User: How does a nanobody grip a helical patch made mostly of leucine and phenylalanine, with few polar groups to fix its orientation? The target is a response regulator receiver protein from Sediminispirochaeta, possibly just one domain of it.

Target sequence: MQTFILVEPNELFRLGLTLLFRSVGCEVFPVSSGGAAVALMYSREFYDGILMNSNLRTGVNAADAVSMIRSFSQVPILLFDATFHVRPYDSFCCESMPF

Starting nanobody: QVQLQESGGGLVQPGGSLRLSCAASGSTSGIFVMGWYRQAPGKQRELVAAILILGLTYYADSVKGRFTISRDNAKNTVYLQMNSLKPEDTAVYYCTAFNFLTGEIYWGQGTQVTVSS

The predicted pose of the binder on its target:
Amino acid sequence: MQTFILVEPNELFRLGLTLLFRSVGCEVFPVSSGGAAVALMYSREFYDGILMNSNLRTGVNAADAVSMIRSFSQVPILLFDATFHVRPYDSFCCESMPF
Amino acid sequence: QVQLQESGGGLVQPGGSLRLSCAASGSTSGIFVMGWYRQAPGKQRELVAAILILGLTYYADSVKGRFTISRDNAKNTVYLQMNSLKPEDTAVYYCTAFNFLTGEIYWGQGTQVTVSS
């Protein structure tokens, strides 16, 4: 089972993405901020990846969150933005997305 | 732009039922998820139910087994069937949608649901 953190500030979109990825067999840990993602990385030994909105408007921005995570982990990180085309695929859980 | 029009609210006795409707119009092709929030006086707005374009659904724990969300794709309309209503379900119910092509969330004007004996 693939396991990843989803970082998306918008509650409805975060829920929609969570449901979509869980429907294809992924374990998803949804959070609303970069700081929460960093905290999850400290509280658990392994995640297979992180999906993060590139436009985090409050708290730690996406670049700073990536830098903080990279100081202690090589976990794959995929950044996406609001113009990102979201489609359900079986393989979406761990693949990089175009920007 | 997306416009959302709610209908179906009203006054009902405890144990009763109501069906809310939300019709989406305008630039609807990018709508990924639609749902219902509610807000009671003095409380924060909370997500009640949501439905994805592919039909996957979500329900808040407080409404599971009593509320059913559904969608008519041909009419771009989402429904919330509310059964076994309780006084604590009294709130203004807001239809909402997220459009991934615009990156924006849209809100209806709200419809009042009052559960009182």
């Amino acid at each position: 089972m693939q396991t990843f953190i989803l970082v998306e500030p918008n509650e409805l979109f975060r829920l929609g993405l969570t449901l979509l990825f869980r429907s294809v067999g992924c374990e998803v840990f949804p959070v609303s901020s970069g700081g929460a993602a960093v905290a999850l990385m400290y509280s658990r030994e392994f995640y297979d990846g992180i999906l993060m909105n590139s436009n985090l408007r409050t708290g730690v921005n996406a670049a700073d969150a990536v830098s903080m995570i990279r100081s202690f982990s090589q976990v794959p990180i995929l950044l996406f933005d609001a113009t990102f085309h979201v489609r359900p695929y079986d393989s979406f859980c761990c693949e990089s997305m175009p920007f | 732009q997306v416009q959302l029009q709610e209908s179906g609210g009203g006054l009902v006795q405890p144990g009763g039922s109501l069906r809310l409707s939300c019709a989406a119009s305008g630039s609807t092709s990018g709508i990924f998820v639609m749902g219902w929030y509610r807000q009671a006086p003095g409380k924060q707005r909370e997500l009640v139910a949501a439905i994805l374009i592919l039909g996957l659904t979500y329900y808040a724990d407080s409404v599971k087994g009593r509320f059913t969300i559904s969608r008519d794709n041909a009419k771009n309309t989402v429904y919330l069937q509310m059964n076994s209503l309780k006084p604590e379900d009294t709130a203004v119910y807001y239809c909402t949608a997220f459009n991934f092509l615009t990156g924006e969330i849209y809100w209806g004007q709200g419809t009042q649901v009052t559960v009182s004996s």

Model: It needs to cover nonpolar surface with side chains that fit. All structures and binding effects here are computed, not measured. With each chain numbered sequentially, the binder's three CDR loops meet the target between Asn10 and Ser23, while its framework Tyr37 hydrogen-bonds to target Glu11.

User: The first round is F98L in CDR3, where binder Phe98 rests against target Asn10 and Phe13. What happens?

Model: It ranks far lower than the start, with no reliable binding arrangement predicted. Leucine may lack the reach or shape this spot needs.

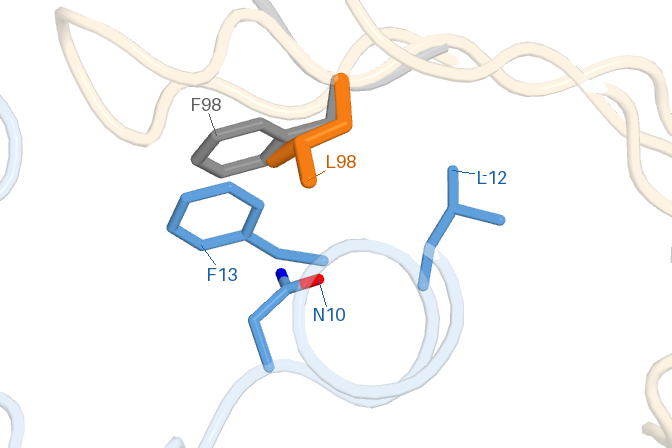
F98L overlaid on the earlier pose near target Asn10, Leu12 and Phe13, with the old side chain gray, the new one orange and target residues blue. In every panel, a dashed line is a polar contact in that particular model; only those that persist from model to model count as bonds in the text.

User: What about V33F with L52S? Binder Val33 in CDR1 touches target Leu12, and Leu52 in CDR2 covers target Gly16, Leu19 and Leu20.

Model: The pair comes out far behind in the prediction and cannot be placed confidently. Crowding at 33 or lost nonpolar contact at 52 could be responsible.

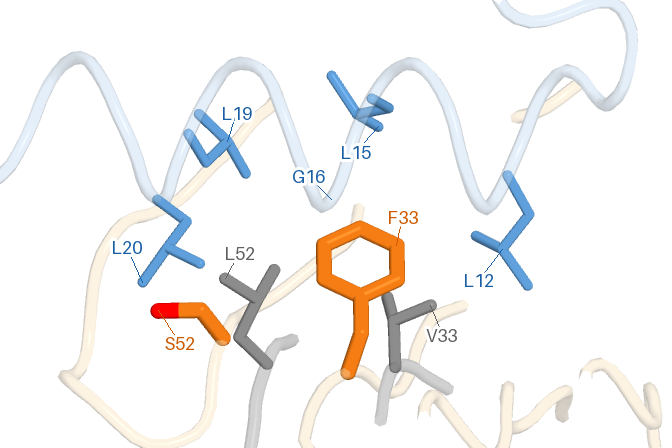
V33F and L52S with target Leu12, Leu15, Gly16, Leu19 and Leu20.

User: And A97V, at a CDR3 alanine that grazes target Leu12?

Model: Predicted affinity is essentially unchanged, so the start remains the current lead. Valine also only grazes Leu12, while binder Thr96 loses its contact there. The extra bulk seems to add little.

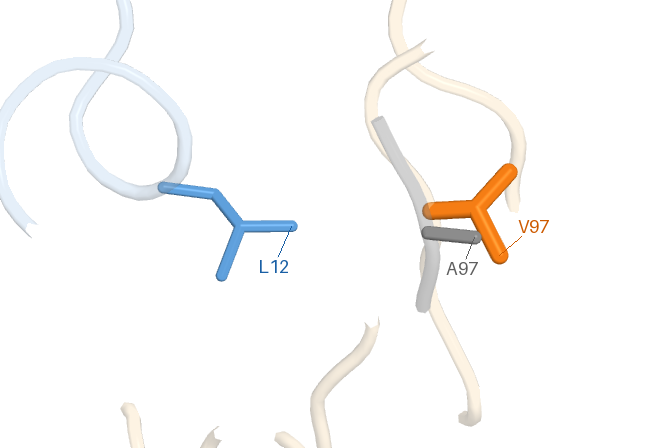
A97V beside target Leu12.

User: Next are T96W, F100N and G103D in CDR3. Thr96 sits against target Leu12, Phe100 skims target Ala82, Thr83, Phe84 and Val86, and Gly103 just reaches Ala82.

Model: The predicted effect is strongly negative, and no dependable complex emerges. Tryptophan might crowd the helix, but its effect cannot be separated from the two polar substitutions.

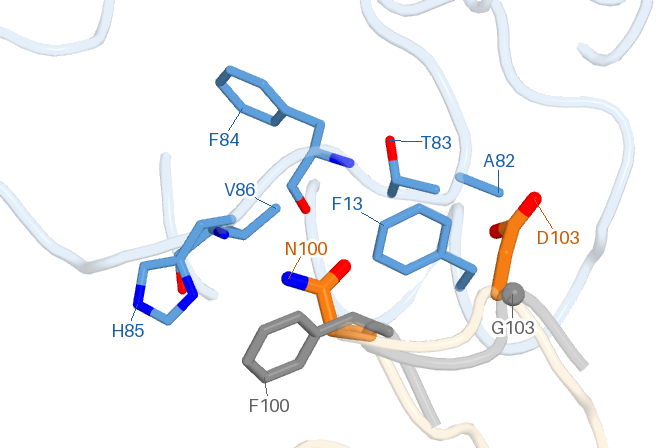
F100N and G103D overlaid on the earlier pose, near target Phe13 and Ala82 through Val86.

User: How do F32Y, L56E and A97K fare? In CDR1, Phe32 covers target Phe13, Gly16, Leu17 and Leu20. CDR2's Leu56 meets target Leu19 and Ser23, and binder Ala97 grazes target Leu12.

Model: They rank far lower, without a trustworthy pose. A hydroxyl and two charges may be costly to strip of water beside this nonpolar surface.

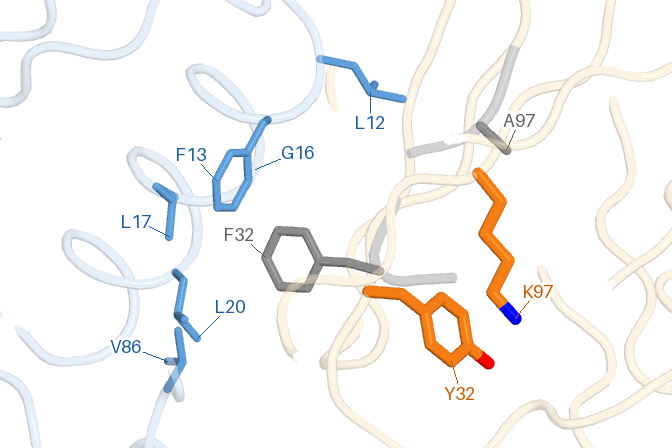
F32Y and A97K with target Leu12, Phe13, Gly16, Leu17, Leu20 and Val86.

User: What does F98W do to the binder's contact with target Asn10 and Phe13?

Model: Predicted affinity decreases sharply, and the binder's placement is uncertain. The larger ring may not fit; being aromatic is apparently not enough.

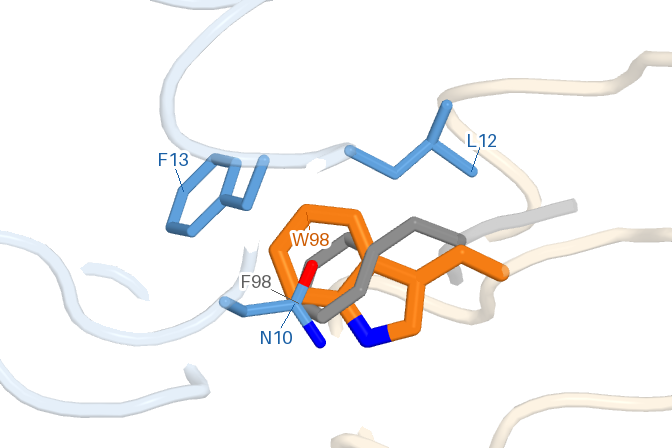
F98W with target Asn10, Leu12 and Phe13.

User: And F32D alone, replacing the ring over target Phe13, Gly16, Leu17 and Leu20?

Model: It ranks about level and is not kept. Asp32 forms a salt bridge with target Arg87 and a hydrogen bond to target Tyr89. The binder's Gly30 backbone also bonds to Arg87, while its Phe98 and Phe100 gain contact with target Leu12 and Gly16, respectively. These gains plausibly offset the lost ring.

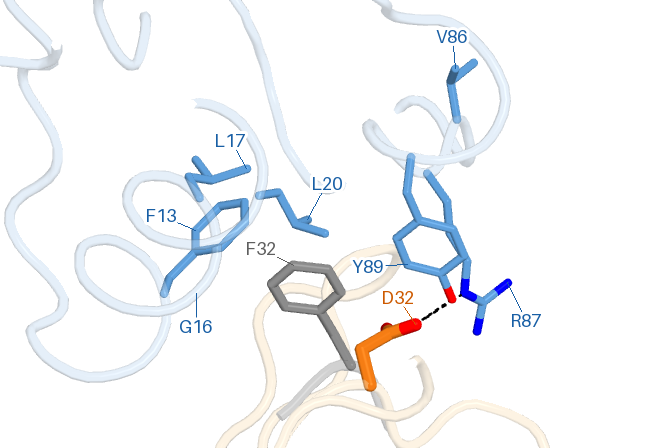
F32D with target Phe13, Gly16, Leu17, Leu20, Arg87 and Tyr89.

User: What about T96K, where the binder's threonine lies against target Leu12?

Model: It comes out behind in the prediction, with no convincing pose. A long, charged side chain may sit poorly beside that leucine.

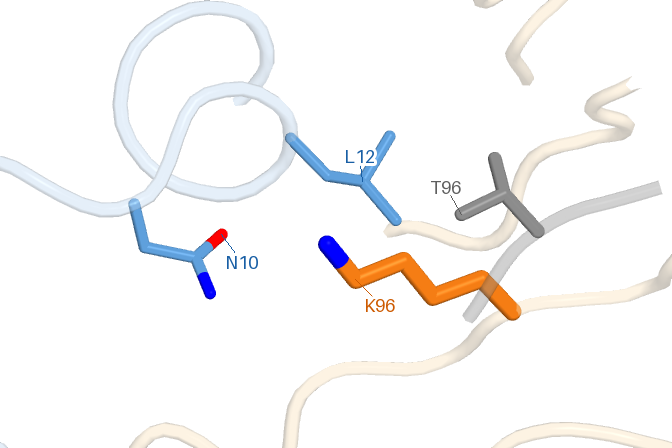
T96K with target Asn10 and Leu12.

User: Suppose F32I comes with F100W. Binder Phe32 covers the target helix around Gly16, and binder Phe100 skims the stretch around target Phe84.

Model: This ranks far lower, and its geometry is unresolved. Both substitutions stay hydrophobic, which suggests a shape mismatch at one or both sites.

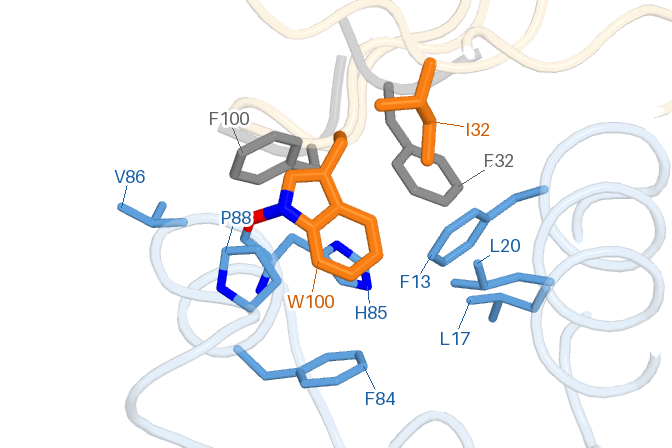
F32I and F100W with target Phe13, Leu17, Leu20, Phe84, His85, Val86 and Pro88.

User: Then I105N, at a CDR3 isoleucine touching target Leu12?

Model: Predicted affinity increases, making this the current lead. Asn105 hydrogen-bonds to target Asn10, and binder Phe98 now meets Leu12. The likely benefit is a polar partner gained while the leucine stays covered.

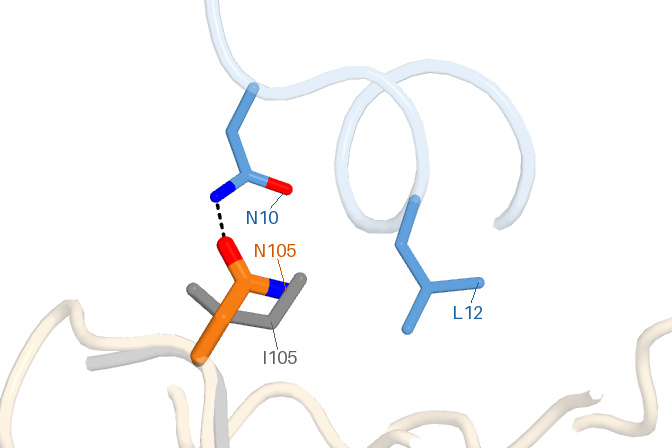
I105N with target Asn10 and Leu12.

User: On that lead, what do T57L, F98V and N105L do? CDR2's Thr57 brushes target Leu19, binder Phe98 contacts target Asn10, Leu12 and Phe13, and binder Asn105 bonds to Asn10.

Model: The predicted effect is strongly negative, leaving no credible complex. Leucine's side chain cannot make that hydrogen bond and valine may be too short, though no single substitution is isolated.

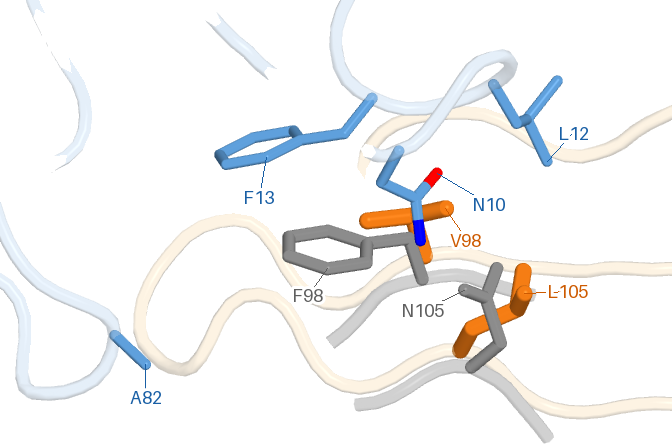
F98V and N105L with target Asn10, Leu12, Phe13 and Ala82.

User: How about V33I with F100L? Binder Val33 touches target Leu12, while binder Phe100 now only skims target Ala82 and Thr83.

Model: The pair ranks higher and is carried forward. Ile33 keeps the Leu12 contact, and Leu100 settles against target Phe13. Either or both may improve the nonpolar fit.

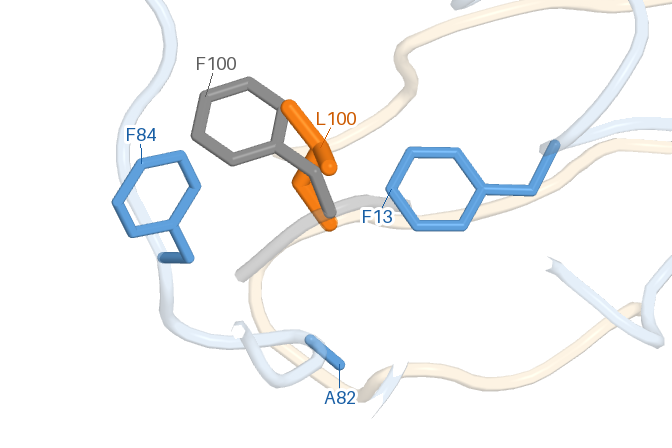
F100L with target Phe13, Ala82 and Phe84.

User: What about F98K, replacing the ring against target Asn10, Leu12 and Phe13?

Model: It comes out ahead in the prediction and becomes the current lead. Lys98 lies against Phe13 and hydrogen-bonds to the backbone of target Ala82. Binder Leu100 gains target Thr83, although binder Asn105 loses its bond to Asn10. Lysine's slender chain probably preserves some packing while its amine reaches a partner, a combination that leucine, valine and tryptophan seem unable to offer.

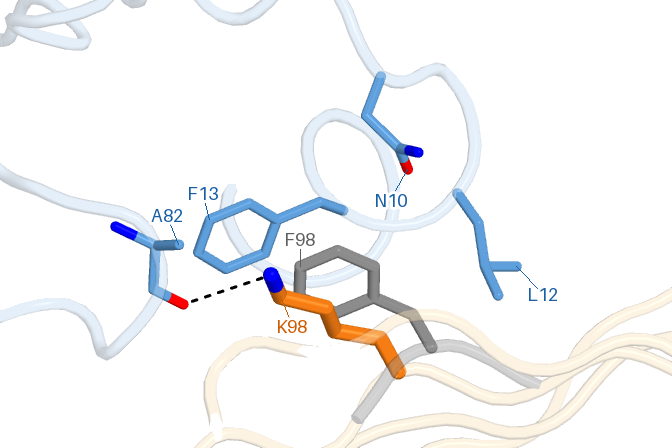
F98K with target Asn10, Leu12, Phe13 and Ala82.

User: Next come M34I, L54I and Y58D. CDR1's Met34 has no consistent target contact; in CDR2, Leu54 brushes target Leu20 and Tyr58 rests on target Leu15.

Model: The predicted effect is positive, and all three stay. Asp58 contacts target Leu15 and Leu19, the isoleucines behave like their predecessors, and binder Thr96 loses target Leu12. Aspartate is an unusual partner for leucines, and these contacts do not clearly explain the gain.

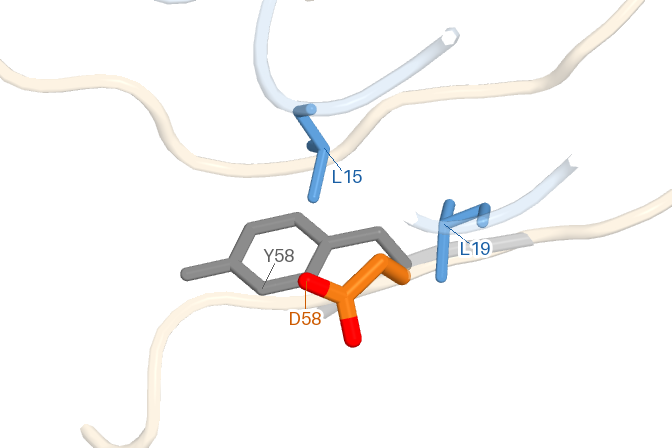
Y58D with target Leu15 and Leu19.

User: And I53N with K98F? CDR2's Ile53 makes no lasting target contact, while binder Lys98 engages target Phe13 and Ala82.

Model: The prediction is roughly a tie, so the current lead stands. Phe98 again meets target Asn10, Leu12 and Phe13, and binder Thr96 and Asn105 recover their contacts. Binder Leu47 loses target Glu11, however, and binder Leu100 loses target Thr83. The two networks may be comparable, though I53N clouds the comparison.

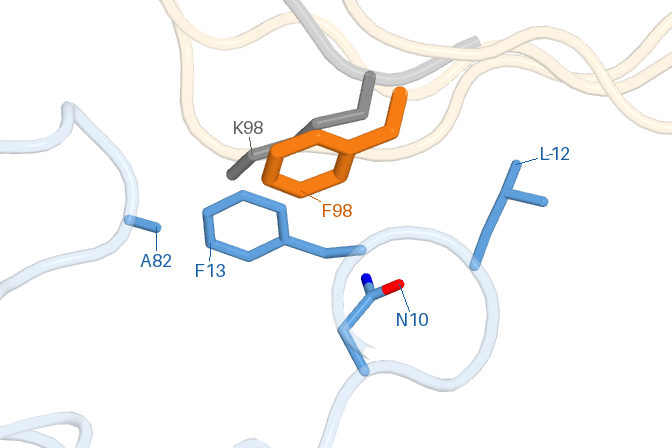
K98F with target Asn10, Leu12, Phe13 and Ala82.

User: What if I53N comes with N99D in CDR3? Neither original residue touches the target consistently.

Model: Predicted affinity increases, and both join the current lead. Asn53 still has no regular partner, and Asp99 only grazes target Ala82. The contacts leave this unexplained; an effect on loop shape is possible.

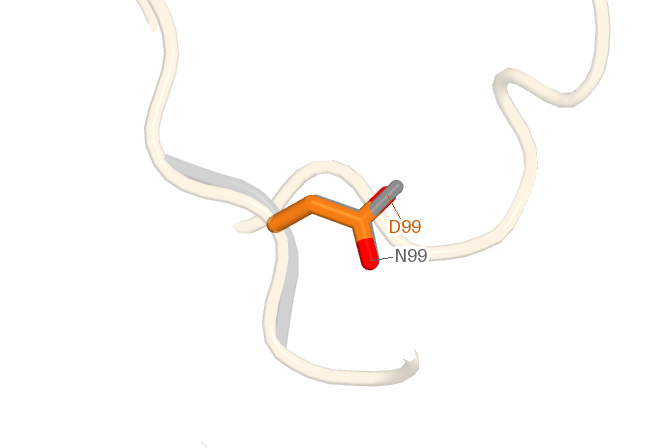
N99D, with no target residue close enough to be drawn.

User: What about F32K, A50S and L100I? Binder Phe32 covers target Phe13, Gly16, Leu17 and Leu20, CDR2's Ala50 brushes target Leu12 and Leu15, and binder Leu100 meets target Phe13, Thr83 and Phe84.

Model: The variant ranks far lower, has no reliable pose and is dropped. Disturbing two nonpolar contacts at once may be too costly, though the serine could also contribute.

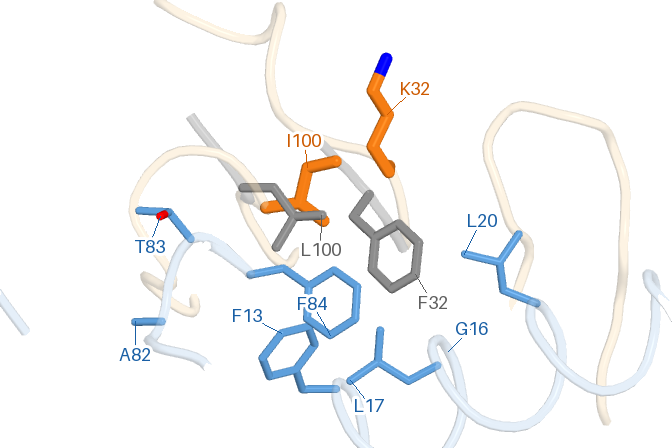
F32K and L100I overlaid on the earlier pose, near target Phe13, Gly16, Leu17, Leu20, Thr83 and Phe84.

User: Which design is best overall?

Model: The one carrying V33I, M34I, I53N, L54I, Y58D, F98K, N99D, F100L and I105N. It ranks far higher than the start, and its interface is confidently predicted.

Final nanobody: QVQLQESGGGLVQPGGSLRLSCAASGSTSGIFIIGWYRQAPGKQRELVAAILNIGLTDYADSVKGRFTISRDNAKNTVYLQMNSLKPEDTAVYYCTAKDLLTGENYWGQGTQVTVSS

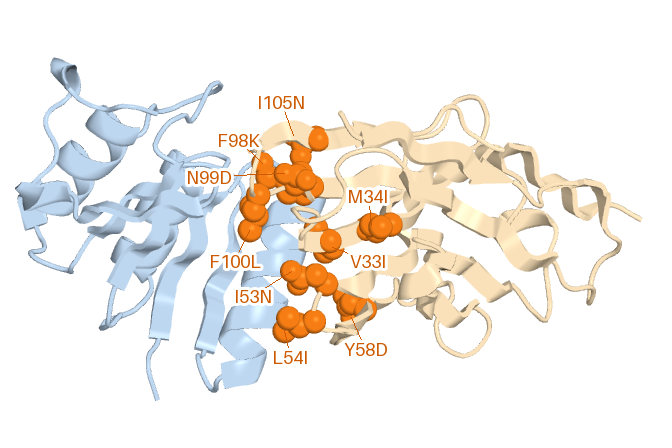
The whole final complex, with the target pale blue, the binder pale orange and side chains that differ from the start as orange spheres.

User: So what does this target want from a binder?

Model: The predictions favor closely fitted nonpolar cover for its helix: binder Phe32 over target Phe13, Gly16, Leu17 and Leu20, binder Ile33 and Leu47 on target Leu12, and binder Leu52 and Leu56 around target Leu19. Binder Leu100 spans target Phe13, Thr83 and Phe84.

They also favor polar groups that can reach a partner, as binder Tyr37 does with target Glu11 and binder Lys98 with the target's Ala82 backbone. Phenylalanine serves at binder position 98 too, asparagine is preferred to isoleucine at 105, and aspartate is accommodated at 58. Aspartate at 32 finds other partners but only breaks even.

The predictions argue against leucine or tryptophan at 98 and lysine at 96. More tentatively, because these substitutions come in groups, they discourage large rings at 33, 96 and 100 (phenylalanine at the first, tryptophan at the others) and polar replacements for the binder's leucines at 52 and 56.